Q: The target is a CesT family type III secretion system chaperone from Mailhella, possibly just one domain of it: MLEHEIEAFGRRIGLESLSFSPEGLVRLDIANIGSFYLEKAEDNGRGEILAYLSAPLPEHDTAAVRRLLALCDYRRGLPMPLAAGFFSGRGMLLTRMEEEKVTAASLENALRFLADLMHGA

The starting design is an 88-residue minibinder: MSRRYRVVRGYDDDDDDDFDEEDEIALRMAAAYRAAKRKMRRRLSGASSLEEIHELYDELYEELIEAVESGEGDKAPYFFLDWRDIFA

Computed backbone of the complex, before any changes:
């Protein structure tokens, strides 16, 4: 059950009773990194979970934006799907999972994946 | 365990019932991701080879870079994604 996996994910990272808000959202602020979100969504009538990490991105620094977008190059052979975006002084890295296949471990892997990429960029 | 995370949303405590500005930006960007996925899916649905997919992918990337260099990212969110994500 998705809600059970979210709660278990929270316990793995030292948080108790983590659950989606009524809007289907989780937000964790991570010191010196950014804001991590989980969002309940759909794609083609199938449930999916979006995991995304948002962090400040210097305005007028097109090189920083290019580096962020280059992370999505299909030639890199990443272990999870990746999308990158920018808006209003913020960059975002996003991955998605099929809701049916989400586990506490996959959520923790998504967090680590996005956080490592955001720092490495 | 020491706290490395601050829960802003994720408990039944709804003292932050209004989305703050950071949430609003993030939610707009997530919506833009879904829109970008739909757009790329439409553009790539007619491709008949991996080579055509790569050409369309490079074209979309250049469109995005032009938007970045023109300052469009101050007006609307932009997203780019791995084409493999579209067909999963």
């Amino acid at each position: 059950m998705l809600e059970h996996e979210i709660e278990a994910f929270g316990r793995r990272i030292g948080l108790e009773s983590l659950s989606f808000s009524p809007e289907g959202l989780v937000r964790l602020d991570i010191a010196n990194i950014g804001s991590f979100y989980l969002e309940k969504a759909e794609d083609n009538g199938r449930g999916e979970i979006l995991a995304y990490l948002s962090a400040p991105l210097p305005e007028h620094d097109t090189a920083a934006v290019r580096r962020l977008l280059a992370l999505c190059d299909y030639r890199r052979g990443l272990p999870m799907p990746l999308a990158a975006g920018f808006f209003s002084g913020r960059g975002m890295l996003l991955t998605r999972m099929e809701e049916e296949k989400v586990t506490a471990a996959s959520l923790e892997n998504a967090l680590r994946f996005l956080a490592d990429l955001m720092h490495g960029a | 365990m020491s706290r490395r995370y601050r829960v802003v949303r994720g408990y039944d405590d709804d003292d932050d019932d209004d989305f703050d500005e950071e949430d609003e930006i993030a939610l707009r960007m997530a919506a833009a991701y879904r829109a970008a996925k739909r757009k790329m899916r439409r553009r790539l649905s007619g491709a008949s080879s991996l080579e055509e997919i790569h050409e369309l992918y490079d074209e979309l990337y250049e469109e995005l870079i032009e938007a970045v260099e023109s300052g469009e990212g101050d007006k609307a969110p932009y997203f780019f994604l791995d084409w493999r994500d579209i067909f999963a």

How does it sit?

A: Every structure and binding effect here is computed, with nothing measured. The binder's first strand pairs with the target's backbone at R27 and D29. Its first helix lies across the target's sheet, its second helix runs past target R66, L69 and Y74, and its second strand pairs with target A84 and F86. This design is our first reference, the one to beat.

Q: In the first round, can the F80V variant out-bind the reference?

A: No, it is predicted to tie. Binder F80, on the second strand, rests against target C72 and hydrogen-bonds through its backbone to A84. Valine keeps both and also touches target L69, so the ring seems dispensable in this setting. F80 stays.

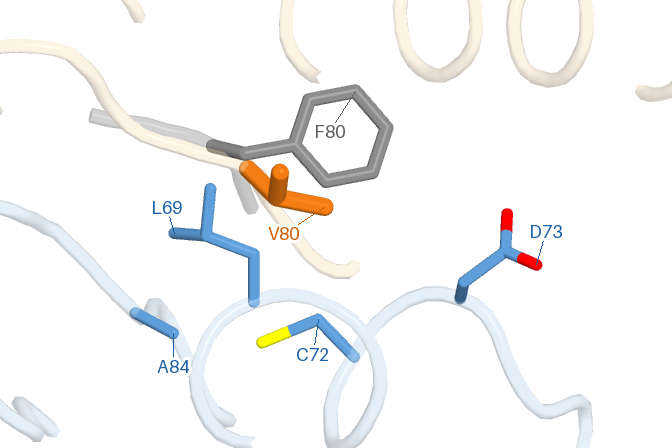
F80V near target L69, C72 and A84, with the old side chain gray, the new one orange and target residues blue. Only one of the repeated predictions is pictured each time, with dashes for its possible hydrogen bonds; only those that persist from model to model count as bonds in the text.

Q: Explain what V8I, K37R and F80L together do to binding.

A: They leave predicted binding about unchanged. On the binder's first strand, isoleucine repeats valine's contacts with target R27 and D29. On its first helix, arginine keeps lysine's salt bridges to target D43 and E48. Leucine at 80 retains target C72 and adds L69. The chemistry is largely conserved, and none is adopted.

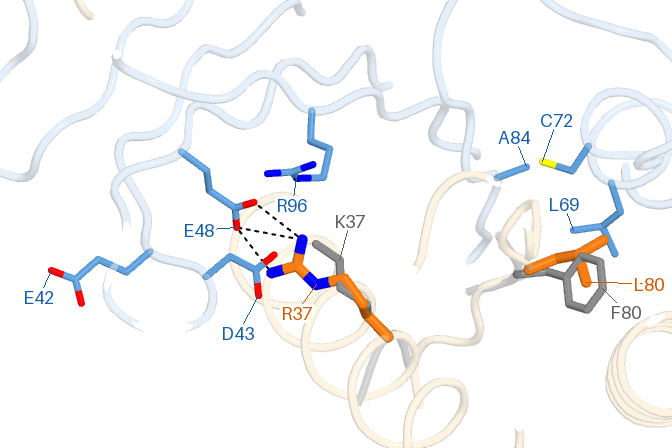
K37R and F80L with target D43, E48, L69, C72 and A84.

Q: Does Y78F damage the interface?

A: No, predicted binding holds. Binder Y78 pairs with target F86 through its backbone and also packs against it. Phenylalanine loses the packing but keeps the hydrogen bonding, which may be what matters here. The reference stands.

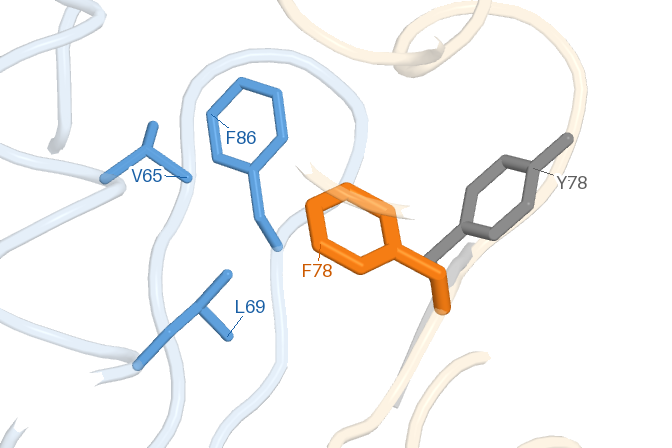
Y78F beside target V65, L69 and F86.

Q: Where does the G73F variant stand relative to the reference?

A: Level with it, by prediction. Binder G73, in the loop before the second strand, only grazes target F86 and F87. The new ring settles against F86, while binder I65 and F80 reach target L69. The added hydrophobic contact brings no clear gain, so it is set aside.

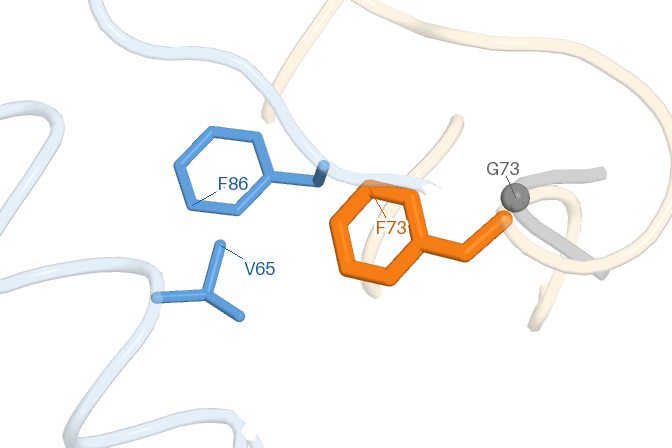
G73F with target V65 and F86.

Q: Is the combination of Y61K, G73A and F79M an upgrade?

A: Yes, a predicted upgrade. On the binder's second helix, Y61 hardly meets the target, whereas lysine lays its chain on target L69 and forms a salt bridge with D73. Alanine at binder 73 touches target F86 and gains backbone hydrogen bonding to S88. Methionine at binder 79 keeps phenylalanine's contacts with target A84, G85 and M92 but loses A83. The new polar links may help, though no single change can take the credit. All three enter the reference.

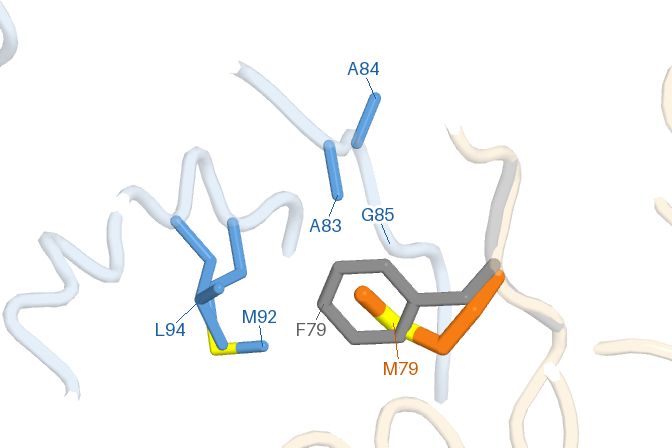
F79M with target A83, A84, G85 and M92.

Q: Can H54F out-bind this new reference?

A: Yes, it is predicted to. Binder H54, on the second helix, packs against target Y74, and so does phenylalanine. A less polar ring may be a better partner for the tyrosine's aromatic face. Other contacts shift too, with binder Y57 and W83 leaving target Y74 and binder D82 meeting target P81. H54F is carried forward.

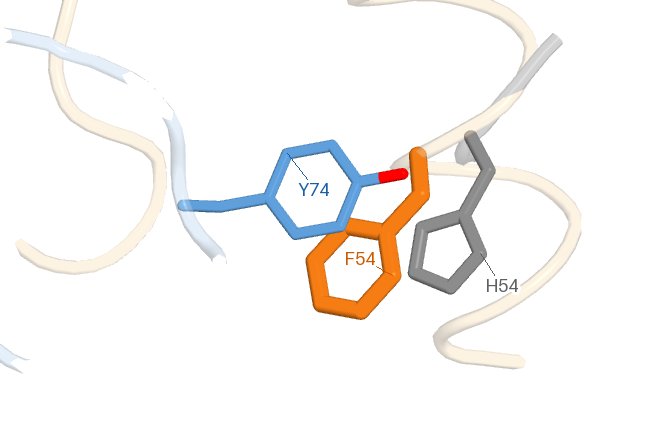
H54F next to target Y74.

Q: Explain what Y57F does to binding.

A: It enhances predicted binding, although the contacts do not show why. By now binder Y57, on the second helix, has no lasting contact with the target, and phenylalanine makes none either. The salt bridge to target R66 passes from binder E62 to E69, so removing the hydroxyl might alter how the helix settles. Y57F joins the reference.

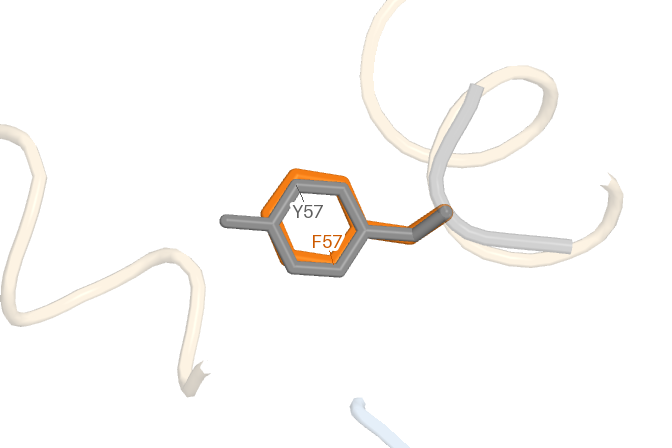
Y57F, with no target residue close enough to be drawn.

Q: Does M29I damage the interface?

A: Yes, predicted binding suffers. Binder M29 reaches from the first helix across target G85, F86, F87, R90 and M92. Isoleucine loses F86 and R90, and binder E22 gives up its salt bridge to target R27 and hydrogen bond to S35. A long, flexible chain probably follows this surface better than a short, branched one. M29 stays.

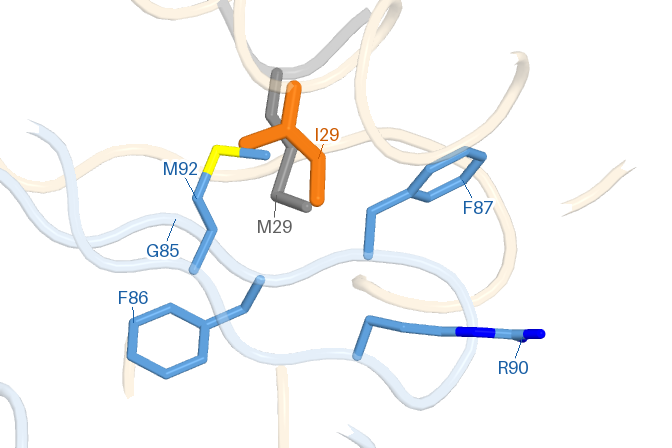
M29I against target G85, F86, F87, R90 and M92.

Q: Where does F80L, on its own, stand relative to the reference?

A: Behind it, in the prediction. Leucine keeps phenylalanine's contacts with target L69, C72 and A84, so nothing local explains the drop. Farther away, the binder's first strand shifts, with its R6 pairing to target A31 instead of D29. The earlier ties involving valine and leucine came in a different background, so context may matter. F80 remains.

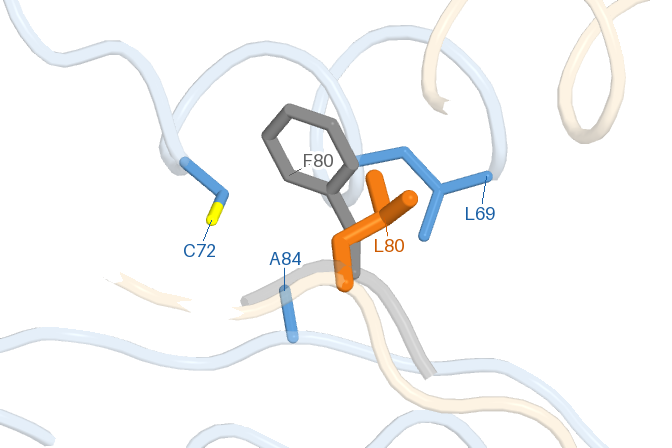
F80L with target L69, C72 and A84.

Q: Is V8I alone an upgrade?

A: No, it is modelled as more of a sidegrade. Both residues pair with the backbone of target R27 and lean on R27 and D29. Both are also beta-branched and suit a strand, so the extra carbon appears to add little. The reference keeps valine.

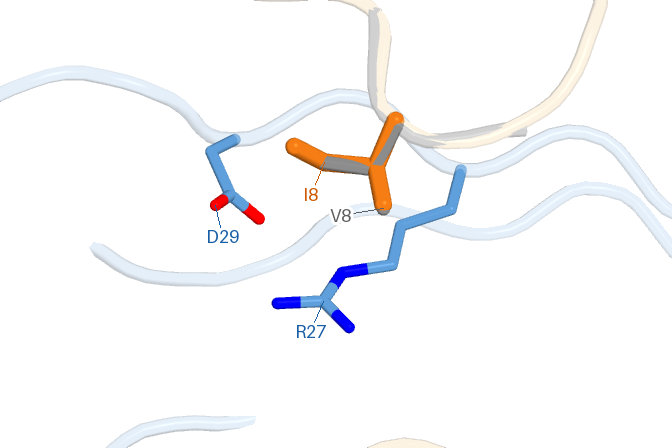
V8I alongside target R27 and D29.

Q: Can K37R alone out-bind the reference?

A: No, a tie is expected. Arginine preserves the salt bridges to target D43 and E48 and adds packing on D43, but like lysine it sits near the positive charge of target R96. Either basic residue seems to serve, and lysine stays.

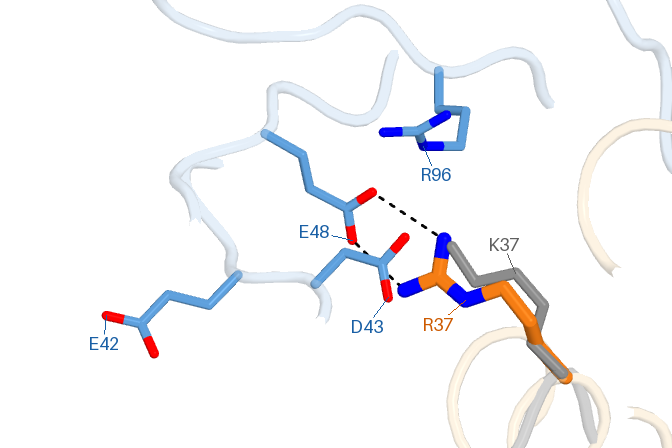
K37R among target D43, E48 and R96.

Q: Explain what Y78L does to binding.

A: It leaves computed binding about the same. Leucine maintains the backbone pairing with target F86, though neighboring binder M79 slips off target A84 and M92. Together with Y78F, this suggests the position needs neither the hydroxyl nor the ring. The reference is unchanged.

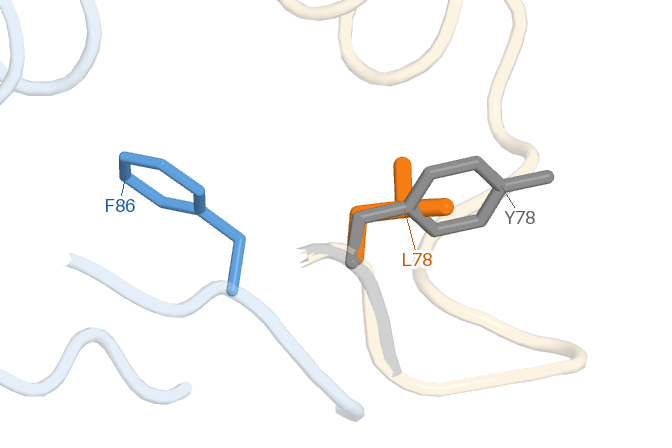
Y78L beside target F86.

Q: Does Y5F damage the interface?

A: No, binding is predicted to hold. Binder Y5, on the first strand, nestles among target I13, L15, I30 and L111. Phenylalanine trades L15 for L28 and keeps the rest. This hydrophobic patch apparently accepts either ring, and tyrosine is retained.

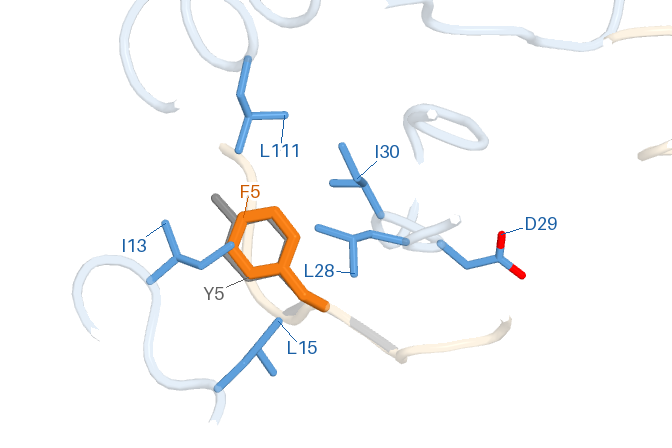
Y5F with target I13, L15, L28, I30 and L111.

Q: Where does the R84E variant stand relative to the reference?

A: It is predicted to fall behind. Binder R84, in the final loop, hydrogen-bonds to the backbone of target L78 and M80, while glutamate finds no stable partner. Arginine can donate hydrogen bonds to backbone carbonyls and glutamate cannot, which plausibly explains the loss. Binder D85 gains a salt bridge to target R96, but that does not compensate. R84 stays.

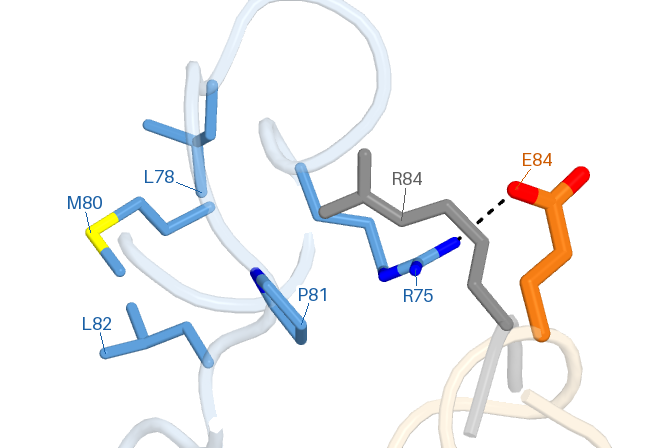
R84E near target L78, M80 and P81.

Q: Is A26Y an upgrade?

A: No, it is a large predicted downgrade. Binder A26, on the first helix, sits against target Y37 and Y52. Tyrosine adds contact with target L25 and a hydrogen bond to E39, yet binder F19 loses target L25 and binder E22 loses its salt bridge to target R27. The bulky ring probably forces the helix out of a close fit, outweighing its own new contacts. Alanine stays.

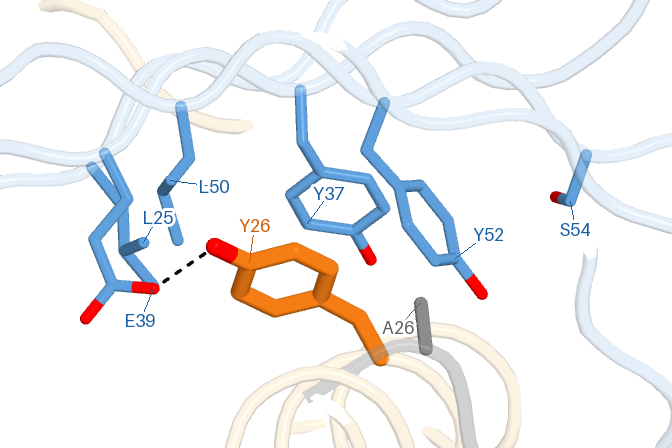
A26Y with target L25, Y37, E39 and Y52.

Q: Can A88D out-bind the reference?

A: No, the prediction is a tie. The binder's last residue only brushes target R96, and aspartate forms a salt bridge with it. A charge pair at a chain end may be too mobile or exposed to water to contribute much. It is not adopted.

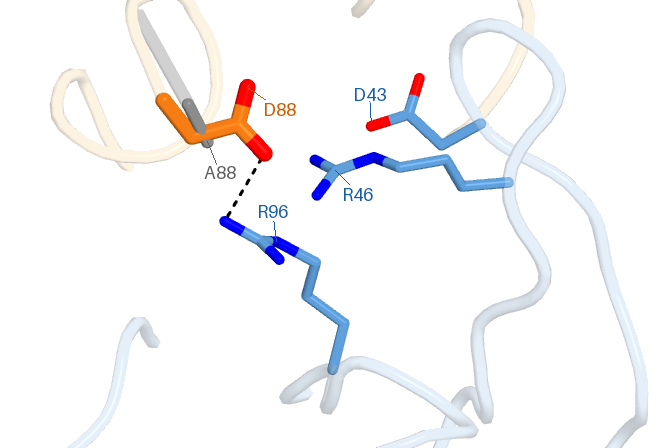
A88D near target D43, R46 and R96.

Q: Explain what D12Y does to binding.

A: It makes no clear difference to predicted binding. Binder D12, in the loop after the first strand, scarcely reaches target S19. The tyrosine variant hydrogen-bonds to S19 through its backbone, but the ring gains no packing, perhaps explaining the lack of benefit. The reference stands.

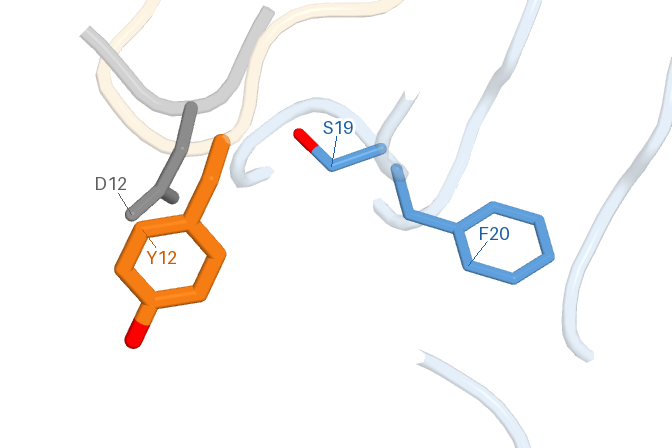
D12Y beside target S19 and F20.

Q: Which design is best overall?

A: The one carrying H54F, Y57F, Y61K, G73A and F79M. It is predicted to bind far better than the start, and its modelled interface is a confident one.

Its sequence is: MSRRYRVVRGYDDDDDDDFDEEDEIALRMAAAYRAAKRKMRRRLSGASSLEEIFELFDELKEELIEAVESGEADKAPYMFLDWRDIFA

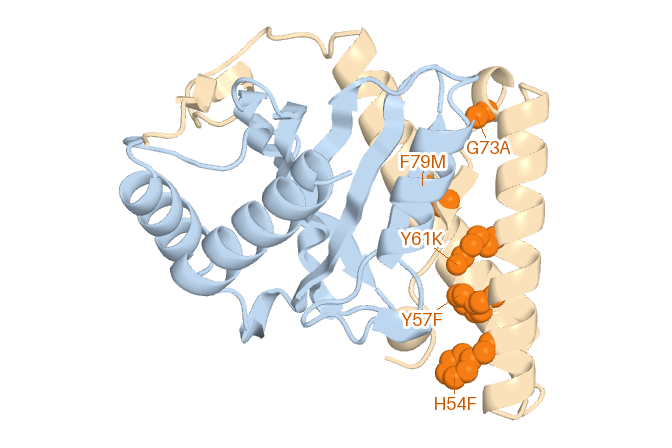
The final complex, with the target pale blue, the binder pale orange and side chains that differ from the start as orange spheres.

Q: What does this target want from a binder?

A: The predictions favor backbone pairing at two sites, target R27 and D29 and target A84 and F86, with a helix lying close against the sheet. That helix does best with small alanine at binder 26, against target Y37 and Y52, and flexible methionine at binder 29, over target G85, F86 and F87. Either lysine or arginine at binder 37 suits target D43 and E48.

They also favor phenylalanine at binder 54 against target Y74, phenylalanine at binder 57 for unclear reasons, and arginine at binder 84 facing the target backbone at L78 and M80. Binder K61, A73 and M79 are supported only as a group. Either tyrosine or phenylalanine fits binder 5, and binder 8 and 78 tolerate the hydrophobic replacements tried.

They argue against bulk at binder 26, isoleucine at 29, an acid at 84 and, in the improved design, leucine at 80. Extra contacts at the margins, as at binder 12 and 88, bring no clear predicted gain.